# Side-chain swaps in a nanobody against holo-[acyl-carrier-protein] synthase

The target, holo-[acyl-carrier-protein] synthase from Actinomycetota: MQVVTGIDVVEVERFRTVLLRTPTLAERVFTEAERDSAKGRPAQLAGRFAVKEAALKALGVGIGAVPLRELEVVSDPSGAPRLELGPGARALADRRGWSSVSCSISHERSVAVAVVVALVV

The starting nanobody: QVKLQESGGGLVQPGGSLRLSCASSVPNLAYYSLGWYRQAPGKQRELVAGITIIFRTAYADSVKGRFTISRDDAKNTVFLQMNSLTTEDTAVYYCNAKDVTKRPVAEYWGQGTQVTVSS

In silico complex, binder last:
């Protein structure tokens, strides 16, 4: 049994600026559920984006290997984030031997940080 | 469908500068992760600089501090500013674009532009 990890940091103001410049980008990167749970807050979306990037790192692949919408960050009632994998992402994770995955997000004014941890069997 | 065309290469003396441009025919470059790669004779193609859809940049160690990648999505163009050039930078430079929002990932390459650094 092994553990693989990915970590990513997203600068919130830069992220906000990109979304303002390209209004349709949020729809291509995030699911409706992700956008709804973020309530239009750039820091929340930046955190979810950081999870997606961290997940790619944990999978050992580059950006573009999996559609970003398939690396979905959902929230439980307590607000805790969970990573849900769409079909292509699940297939890749299965090939990598992933048996479970967890994530965490933290914010500090200007940045969002995310970590993804997976057990490999 | 996507056409990438590099320009700005040429002959330059050591210590000099060049600015590469890559024009794209896509309707909206903002959905693309972009990069510059280079290949010297007898070597494998290597990443020089990348810039993501959120303008995060990454550079090869050999070019950090000397090269700057940037993108102008309104002009569908990506740039590579190359300063303090050395003979080790001599290579064909290629533009790369990946649509990170699609399945399967669509990846495109330009034809390349020659950069030669010699005295």
């Amino acid at each position: 049994m092994q553990v693989v990890t990915g970590i990513d940091v997203v600068e919130v103001e830069r992220f906000r600026t990109v979304l303002l410049r390209t209004p349709t980008l949020a729809e291509r990167v995030f699911t409706e559920a992700e956008r709804d749970s973020a309530k239009g807050r750039p820091a929340q979306l930046a955190g979810r984006f950081a999870v997606k990037e961290a997940a790619l790192k944990a999978l050992g692949v580059g950006i573009g290997a999996v559609p970003l919408r398939e690396l979905e960050v959902v929230s439980d009632p307590s607000g805790a984030p969970r990573l849900e994998l769409g079909p292509g992402a699940r297939a890749l994770a299965d090939r990598r031997g992933w048996s479970s995955v967890s994530c965490s997000i933290s914010h500090e004014r200007s940045v969002a940080v995310a970590v993804v941890v997976a057990l490999v069997v | 469908q996507v056409k990438l065309q590099e320009s700005g290469g040429g002959l330059v003396q050591p210590g000099g500068s060049l600015r590469l441009s890559c024009a794209s025919s896509v309707p909206n470059l903002a959905y693309y992760s972009l990069g510059w790669y280079r290949q010297a004779p007898g070597k494998q193609r290597e990443l020089v600089a990348g810039i993501t859809i959120i303008f995060r940049t990454a550079y090869a160690d050999s070019v950090k501090g000397r090269f700057t990648i940037s993108r102008d999505d309104a002009k569908n163009t990506v740039f590579l500013q190359m300063n303090s050039l050395t003979t080790e930078d001599t290579a064909v430079y290629y533009c790369n674009a990946k649509d990170v929002t699609k399945r399967p990932v669509a990846e495109y390459w330009g034809q390349g532009t020659q950069v030669t650094v010699s005295s």

The site combined a hydrophobic patch on the target (Val10, Phe15, Val18, Leu25, Phe49), a largely helical stretch from Thr22 to Arg28, and a loop from Ile63 to Pro67 leading into a helix at Leu68 to Glu70. Broadly, the nanobody's CDR2 covered the patch, CDR1 met the helical stretch, and CDR3 reached Arg28 and the loop. Numbering is sequential along each chain, not by an antibody scheme.

Every structure and outcome here was computed, and none was measured. Each variant was built on and compared with the best design so far, the incumbent.

## Variant 1: A30L, F55Y

The binder's Ala30 rested on target Thr22, and its Phe55 on target Arg14 and Val18. The variant was predicted to bind worse and was dropped. It could not be placed reliably on the target, leaving open whether the larger leucine or the added hydroxyl mattered.

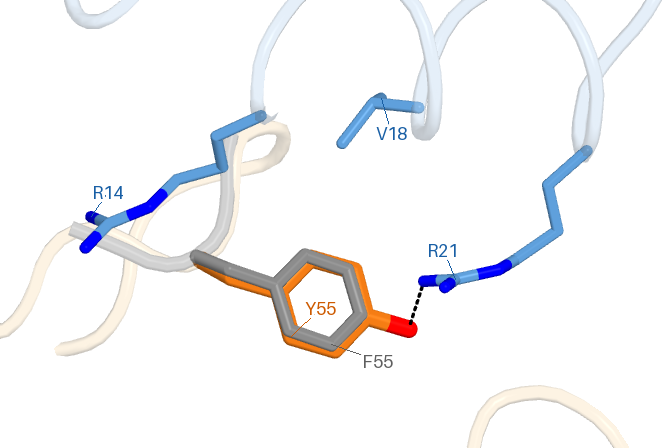
F55Y with target Arg14, Val18 and Arg21; in the close-ups the old side chain is gray, the new one orange and target residues blue. Throughout, dashed lines are the polar contacts of just the one model drawn; the text follows the consensus of the predictions, so the two can differ.

## Variant 2: I53V

Ile53 in CDR2 lay against target Leu25 and Phe49. Shortening it was computed to be unfavorable, and isoleucine stayed. No dependable complex emerged, but valine probably reached less far into the hydrophobic patch.

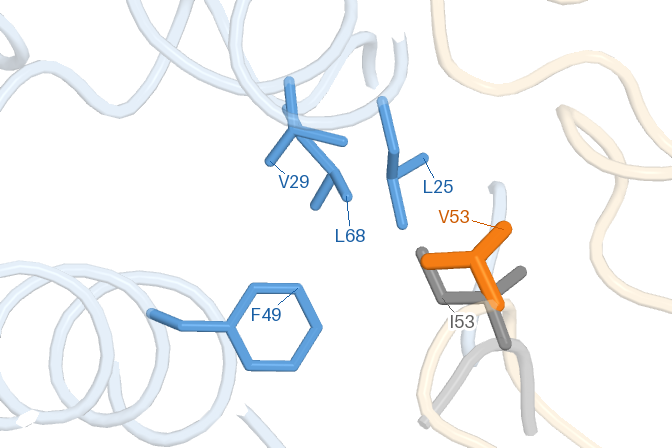
I53V with target Leu25, Val29, Phe49 and Leu68.

## Variant 3: D99W

Asp99 in CDR3 only grazed target Arg28. With tryptophan there, the nanobody was predicted to bind much more weakly, so the swap was discarded. Its placement was uncertain; trading a small acid for a bulky ring may have removed a helpful charge or distorted CDR3.

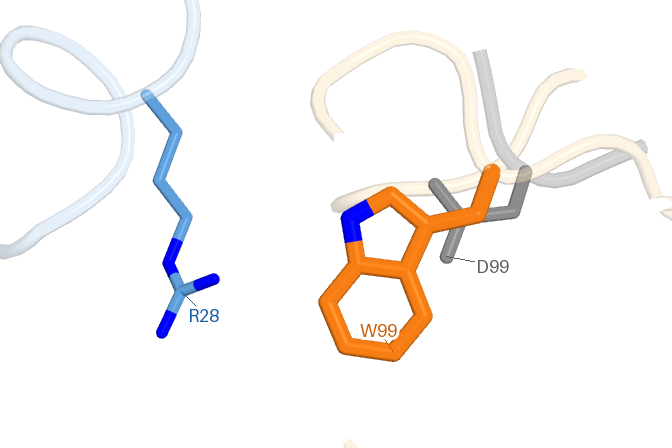
D99W with target Arg28.

## Variant 4: I54H, V100F, R103G

The binder's Ile54 contacted target Val10, Phe15 and Phe49, and its Val100 met target Ile63. Its Arg103 lay on target Pro67 and formed a salt bridge with Glu70. Together the swaps were computed to be strongly unfavorable, and none was kept. No trustworthy geometry resulted. A polar histidine in the hydrophobic patch was one suspect, alongside added bulk and a flexible glycine in CDR3.

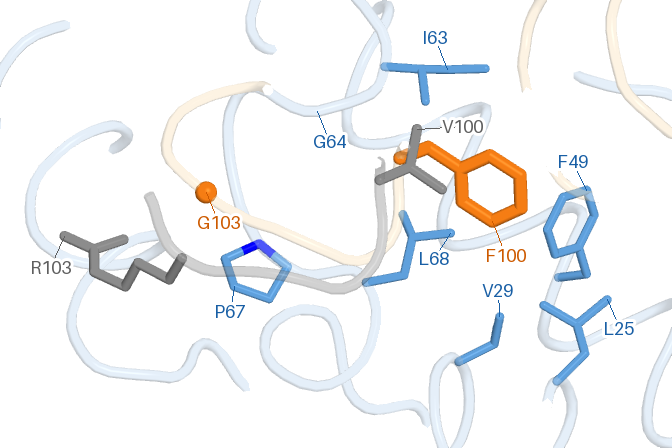
V100F and R103G with target residues including Phe49, Ile63, Pro67 and Leu68.

## Variant 5: Y31Q

Tyr31 in CDR1 leaned on target Thr22, Leu25 and Arg28 and hydrogen-bonded to Thr24. The glutamine variant was predicted to bind far worse and was set aside. Its binding mode was unresolved. Glutamine can hydrogen-bond, but presumably could not replace the ring's broad contact surface.

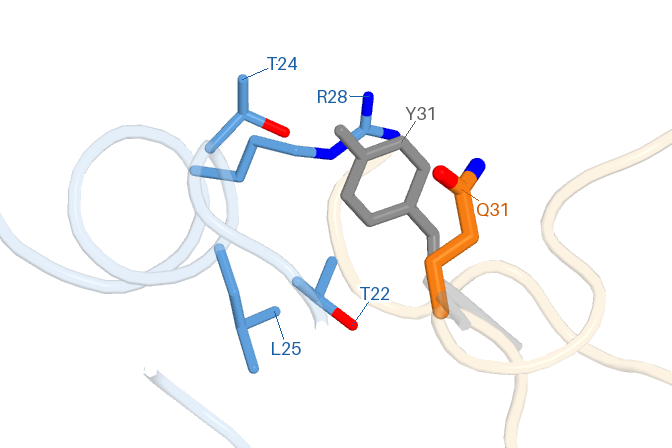
Y31Q with target Thr22, Thr24, Leu25 and Arg28.

## Variant 6: R103I

The binder's Arg103 touched target Pro67 and paired with Glu70. This variant was predicted to bind much more tightly and became the incumbent. Ile103 lost the salt bridge but nestled against both residues. Nearby, the binder's Lys98 reached target Gly64, Thr101 gained a backbone hydrogen bond to target Arg69, and Val105 moved from target Gly64 to Pro67. A compact nonpolar side chain apparently seated CDR3 better, and an exposed salt bridge is often worth little.

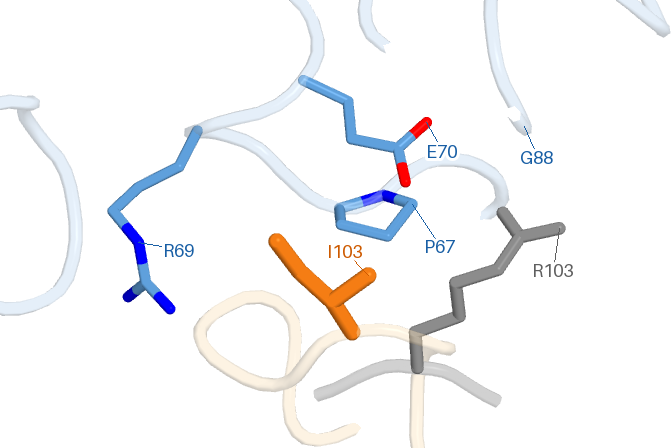
R103I with target Pro67, Arg69, Glu70 and Gly88.

## Variant 7: Y31R, I51P, T101I

The binder's Tyr31 engaged target Thr24, Leu25 and Arg28, while Ile51 brushed target Ile63. Its Thr101 lay against target Arg28 and hydrogen-bonded to it and, through the backbone, to Arg69. Predicted binding was far weaker, and the incumbent stood. With no credible complex to inspect, each swap was suspect: arginine brought positive charge toward target Arg28, proline could disrupt a strand, and isoleucine lacked the hydroxyl.

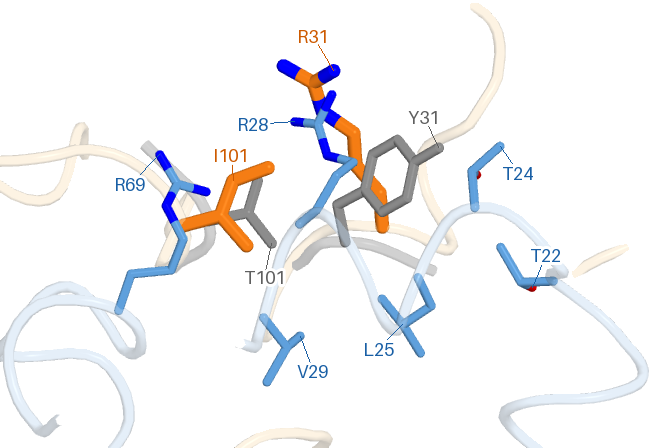
T101I and Y31R, superimposed on the earlier design's pose, with target residues including Thr24, Leu25, Arg28 and Arg69.

## Variant 8: G50V, K98S

The binder's Gly50 skimmed target Ile63, and its Lys98 touched target Gly64. The pair was computed to be unfavorable and was not retained. Neither new residue held a consistent contact. The binder's Thr52 and Val100 also lost target Ile63 and Gly64, respectively, although Val105 regained Gly64. The hold on this loop seemed to loosen, through either swap or both.

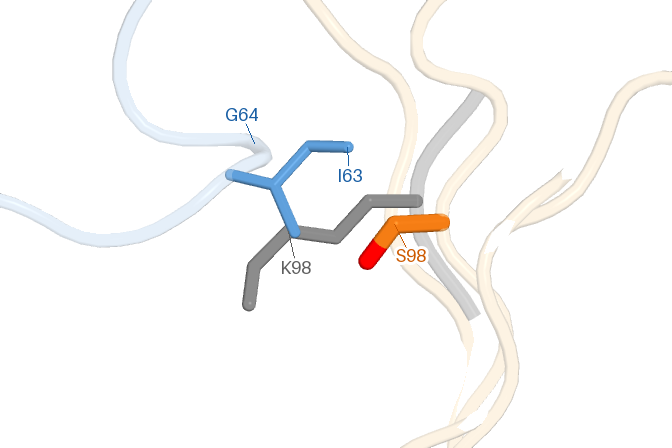
K98S with target Ile63 and Gly64.

## Variant 9: T52N, A58E, V105I

The binder's Thr52 contacted target Ile63, Ala58 only fringed it, and Val105 sat on target Val66 and Pro67. The variant was predicted to bind better, and all three swaps entered the incumbent. Asn52 and Ile105 kept those partners, while Glu58 now lay properly against target Ile63. Fuller coverage of the loop was a plausible reason, though no single swap could be credited.

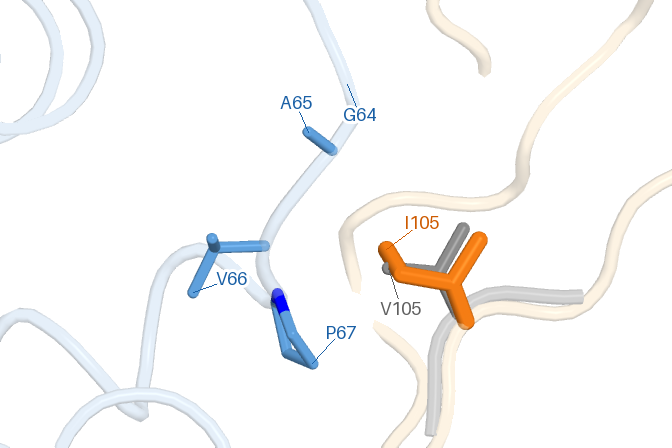
V105I with target Gly64, Ala65, Val66 and Pro67.

## Variant 10: R56S, T57A

The binder's Arg56 formed a salt bridge with target Asp8 and a hydrogen bond to the Val9 backbone, but sat near target Lys57. Its Thr57 had no persistent partner. These swaps were computed to be favorable and were carried forward. Ser56 only brushed target Arg14 and Ile63, Ala57 stayed clear, and the binder's Tyr31 regained target Thr22. Relief of charge repulsion may have outweighed the lost bonds, or alanine may have helped indirectly.

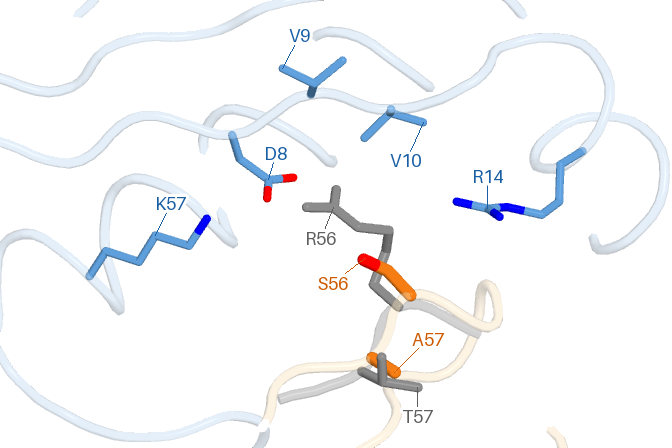
R56S and T57A with target Asp8, Val9, Val10, Arg14 and Lys57.

## Variant 11: N52I, I54L, I105L

The binder's Asn52 touched target Phe49 and Ile63; Ile54 covered target Val10, Phe15, Val18 and Phe49; and Ile105 met target Val66 and Pro67. The combination was predicted to bind far worse and was rejected. Ile52 exchanged target Phe49 for the charged Glu53, Leu54 lost target Val10, and Leu105 traded target Val66 for Ala65. The binder's Ile53 also slid from target Leu25 to Leu68. Despite some new contacts, the pattern suggested that shape mattered as well as hydrophobicity.

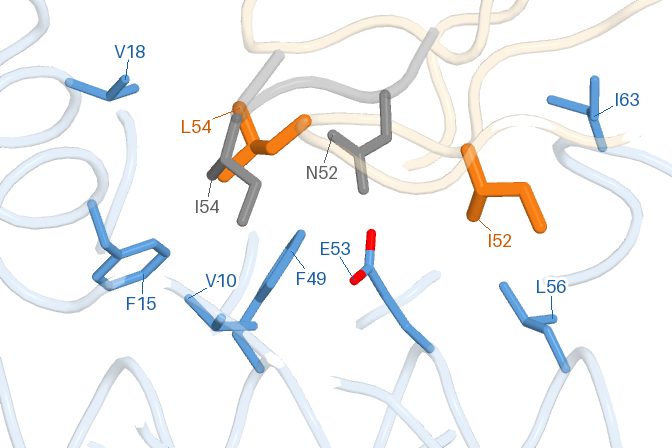
I54L and N52I with target residues including Val10, Phe15, Phe49, Glu53 and Ile63.

## Variant 12: K102M

Lys102 in CDR3 made only glancing contact with target Pro67. Predicted binding was essentially unchanged, so lysine remained. Met102 skimmed target Arg28 and Pro67, and the binder's Tyr31 lost target Thr22. The position was probably too peripheral to matter much.

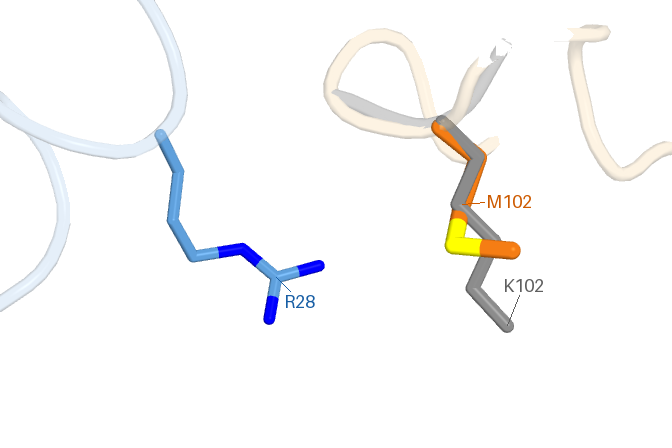
K102M with target Arg28.

## Variant 13: N52E, T101S, I103L

The binder's Asn52 contacted target Phe49 and Ile63, Thr101 hydrogen-bonded to target Arg28, and Ile103 spanned target Pro67, Arg69 and Glu70. This set was computed to be highly unfavorable and went no further. Glu52 put its negative charge beside target Glu53, Ser101 lost the hydrogen bond, and Leu103 retained only target Pro67. Repulsion was a likely contributor, but was not tested alone.

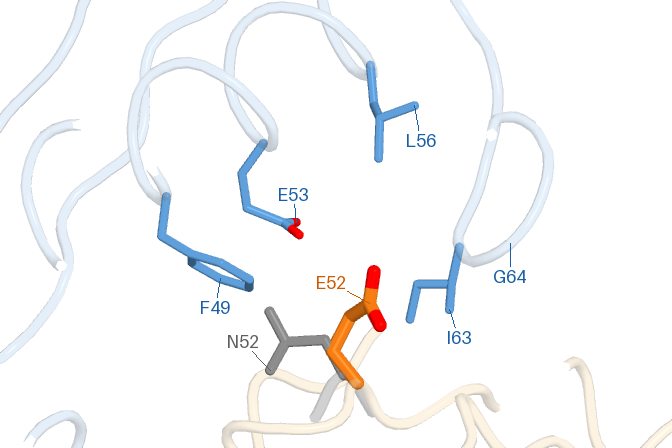
N52E with target Phe49, Glu53, Leu56, Ile63 and Gly64.

## Variant 14: I105Y

Ile105 in CDR3 rested on target Val66 and Pro67. The tyrosine variant was predicted to bind more weakly, leaving the incumbent in place. Tyr105 shifted from target Val66 to Ala65, as leucine had. The binder also lost Asp99's salt bridge to target Arg28 and Tyr31's contact with target Thr22. The ring probably fitted this loop less well than a compact, β-branched side chain.

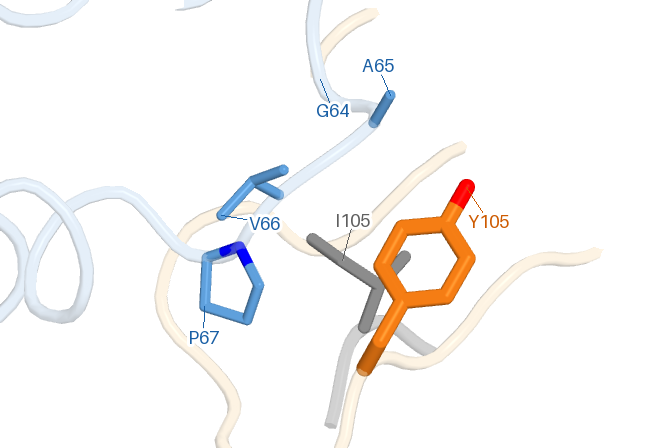
I105Y with target Gly64, Ala65, Val66 and Pro67.

## Variant 15: I53W, T101W

The binder's Ile53 met target Leu25 and Phe49, and Thr101 both touched and hydrogen-bonded to target Arg28. The double swap was predicted to bind much worse and was abandoned. No reliable arrangement was found; either tryptophan may have been too large for its space.

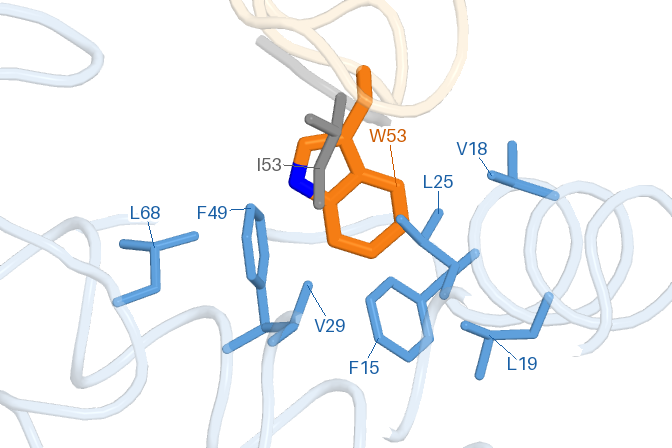
I53W with target residues including Phe15, Leu25, Val29, Phe49 and Leu68.

## Variant 16: K98R, I103V, I105V

The binder's Lys98 touched target Gly64, Ile103 covered target Pro67, Arg69 and Glu70, and Ile105 lay on target Val66 and Pro67. The swaps were computed to be roughly neutral and were not adopted. Arg98 added a hydrogen bond to the target's Ile63 backbone, Val105 kept both partners, and Val103 kept only Pro67. The binder's Asp99 salt bridge and Tyr31 contact with target Thr22 disappeared. Gains and losses may have cancelled.

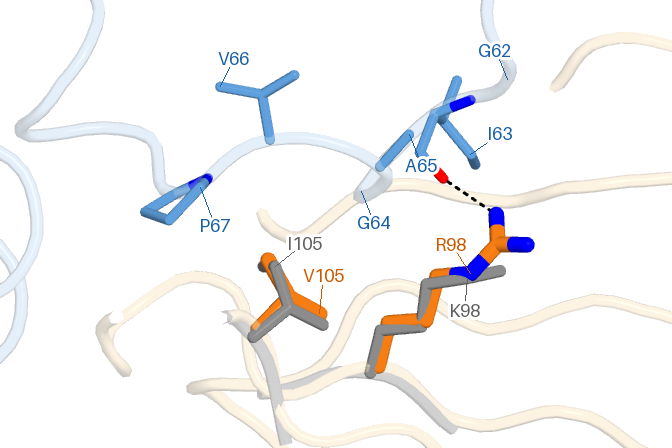
I105V and K98R with the target loop from Gly62 to Pro67.

## Variant 17: I53L, K102E

The binder's Ile53 sat against target Leu25 and Phe49, while Lys102 grazed target Pro67. The variant was predicted to bind about as well as the incumbent, which stayed. Leu53 made only light contacts with target Val18, Leu25, Val29 and Leu68, and Glu102 formed a salt bridge with target Arg28. The new bridge may have offset looser packing, or both effects were small.

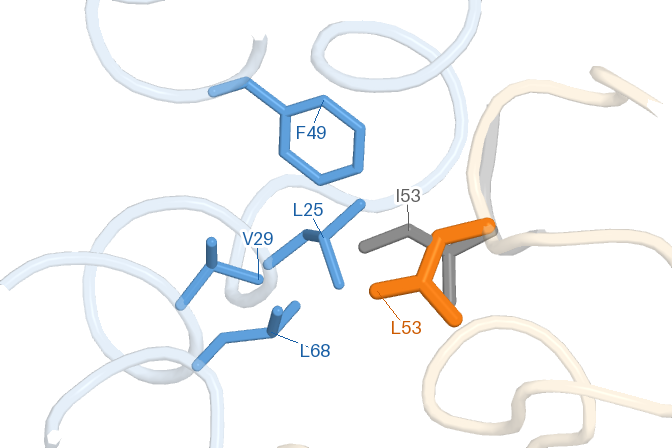
I53L with target Leu25, Val29, Phe49 and Leu68.

## Variant 18: I51V, V100I, T101S

The binder's Ile51 brushed target Ile63, and Thr101 hydrogen-bonded to target Arg28. Its Val100 contacted target Gly64 and Leu68, sharing a backbone hydrogen bond with the latter. The variant was predicted to bind worse and was not kept. Val51 changed little, but Ile100 made only faint contacts and lost the backbone bond. Ser101 again lost the hydrogen bond to target Arg28, and the binder's Asp99 lost its salt bridge. CDR3 appeared less well seated, though the swaps' effects could not be separated.

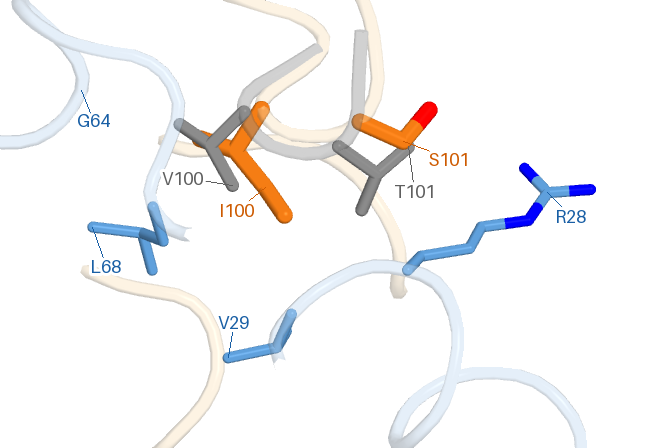
V100I and T101S with target Arg28, Val29, Gly64 and Leu68.

## The final design

The best design overall was variant 10, carrying T52N, R56S, T57A, A58E, R103I and V105I. It was predicted to bind far better than the start, with a confidently modelled interface.

Its sequence: QVKLQESGGGLVQPGGSLRLSCASSVPNLAYYSLGWYRQAPGKQRELVAGINIIFSAEYADSVKGRFTISRDDAKNTVFLQMNSLTTEDTAVYYCNAKDVTKIPIAEYWGQGTQVTVSS

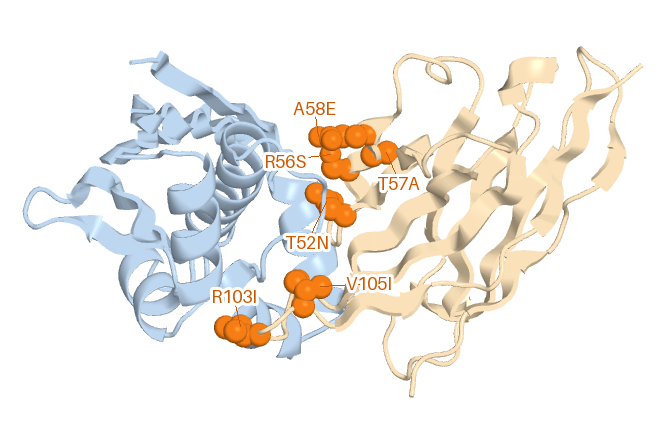
The final complex, with the target pale blue, the binder pale orange and side chains that differ from the start as orange spheres.

## What this target wants

The predictions favored aliphatic side chains on the target's hydrophobic patch, supplied by the binder's Ile53 and Ile54, with Phe55 on target Val18. Along the helical stretch they favored an aromatic Tyr31, with a small acidic Asp99 and a hydrogen-bonding Thr101 facing target Arg28.

On the target's Ile63 to Glu70 segment, they favored compact, β-branched binder residues: Val100, Ile103 and Ile105. Isoleucine in place of arginine at 103 was the only gain isolated to one swap. The binder's Asn52 and Glu58 flanked target Ile63, Lys98 reached target Gly64, and position 102 seemed tolerant.

The clearest things to avoid in the binder were valine at 53, glutamine at 31, tryptophan at 99 and tyrosine at 105. Combined swaps also argued, less firmly, against an acid at 52 near target Glu53, arginine at 56 near target Lys57, and bulky rings at 53, 100 or 101. Overall, the predictions favored close nonpolar fit over simply adding salt bridges.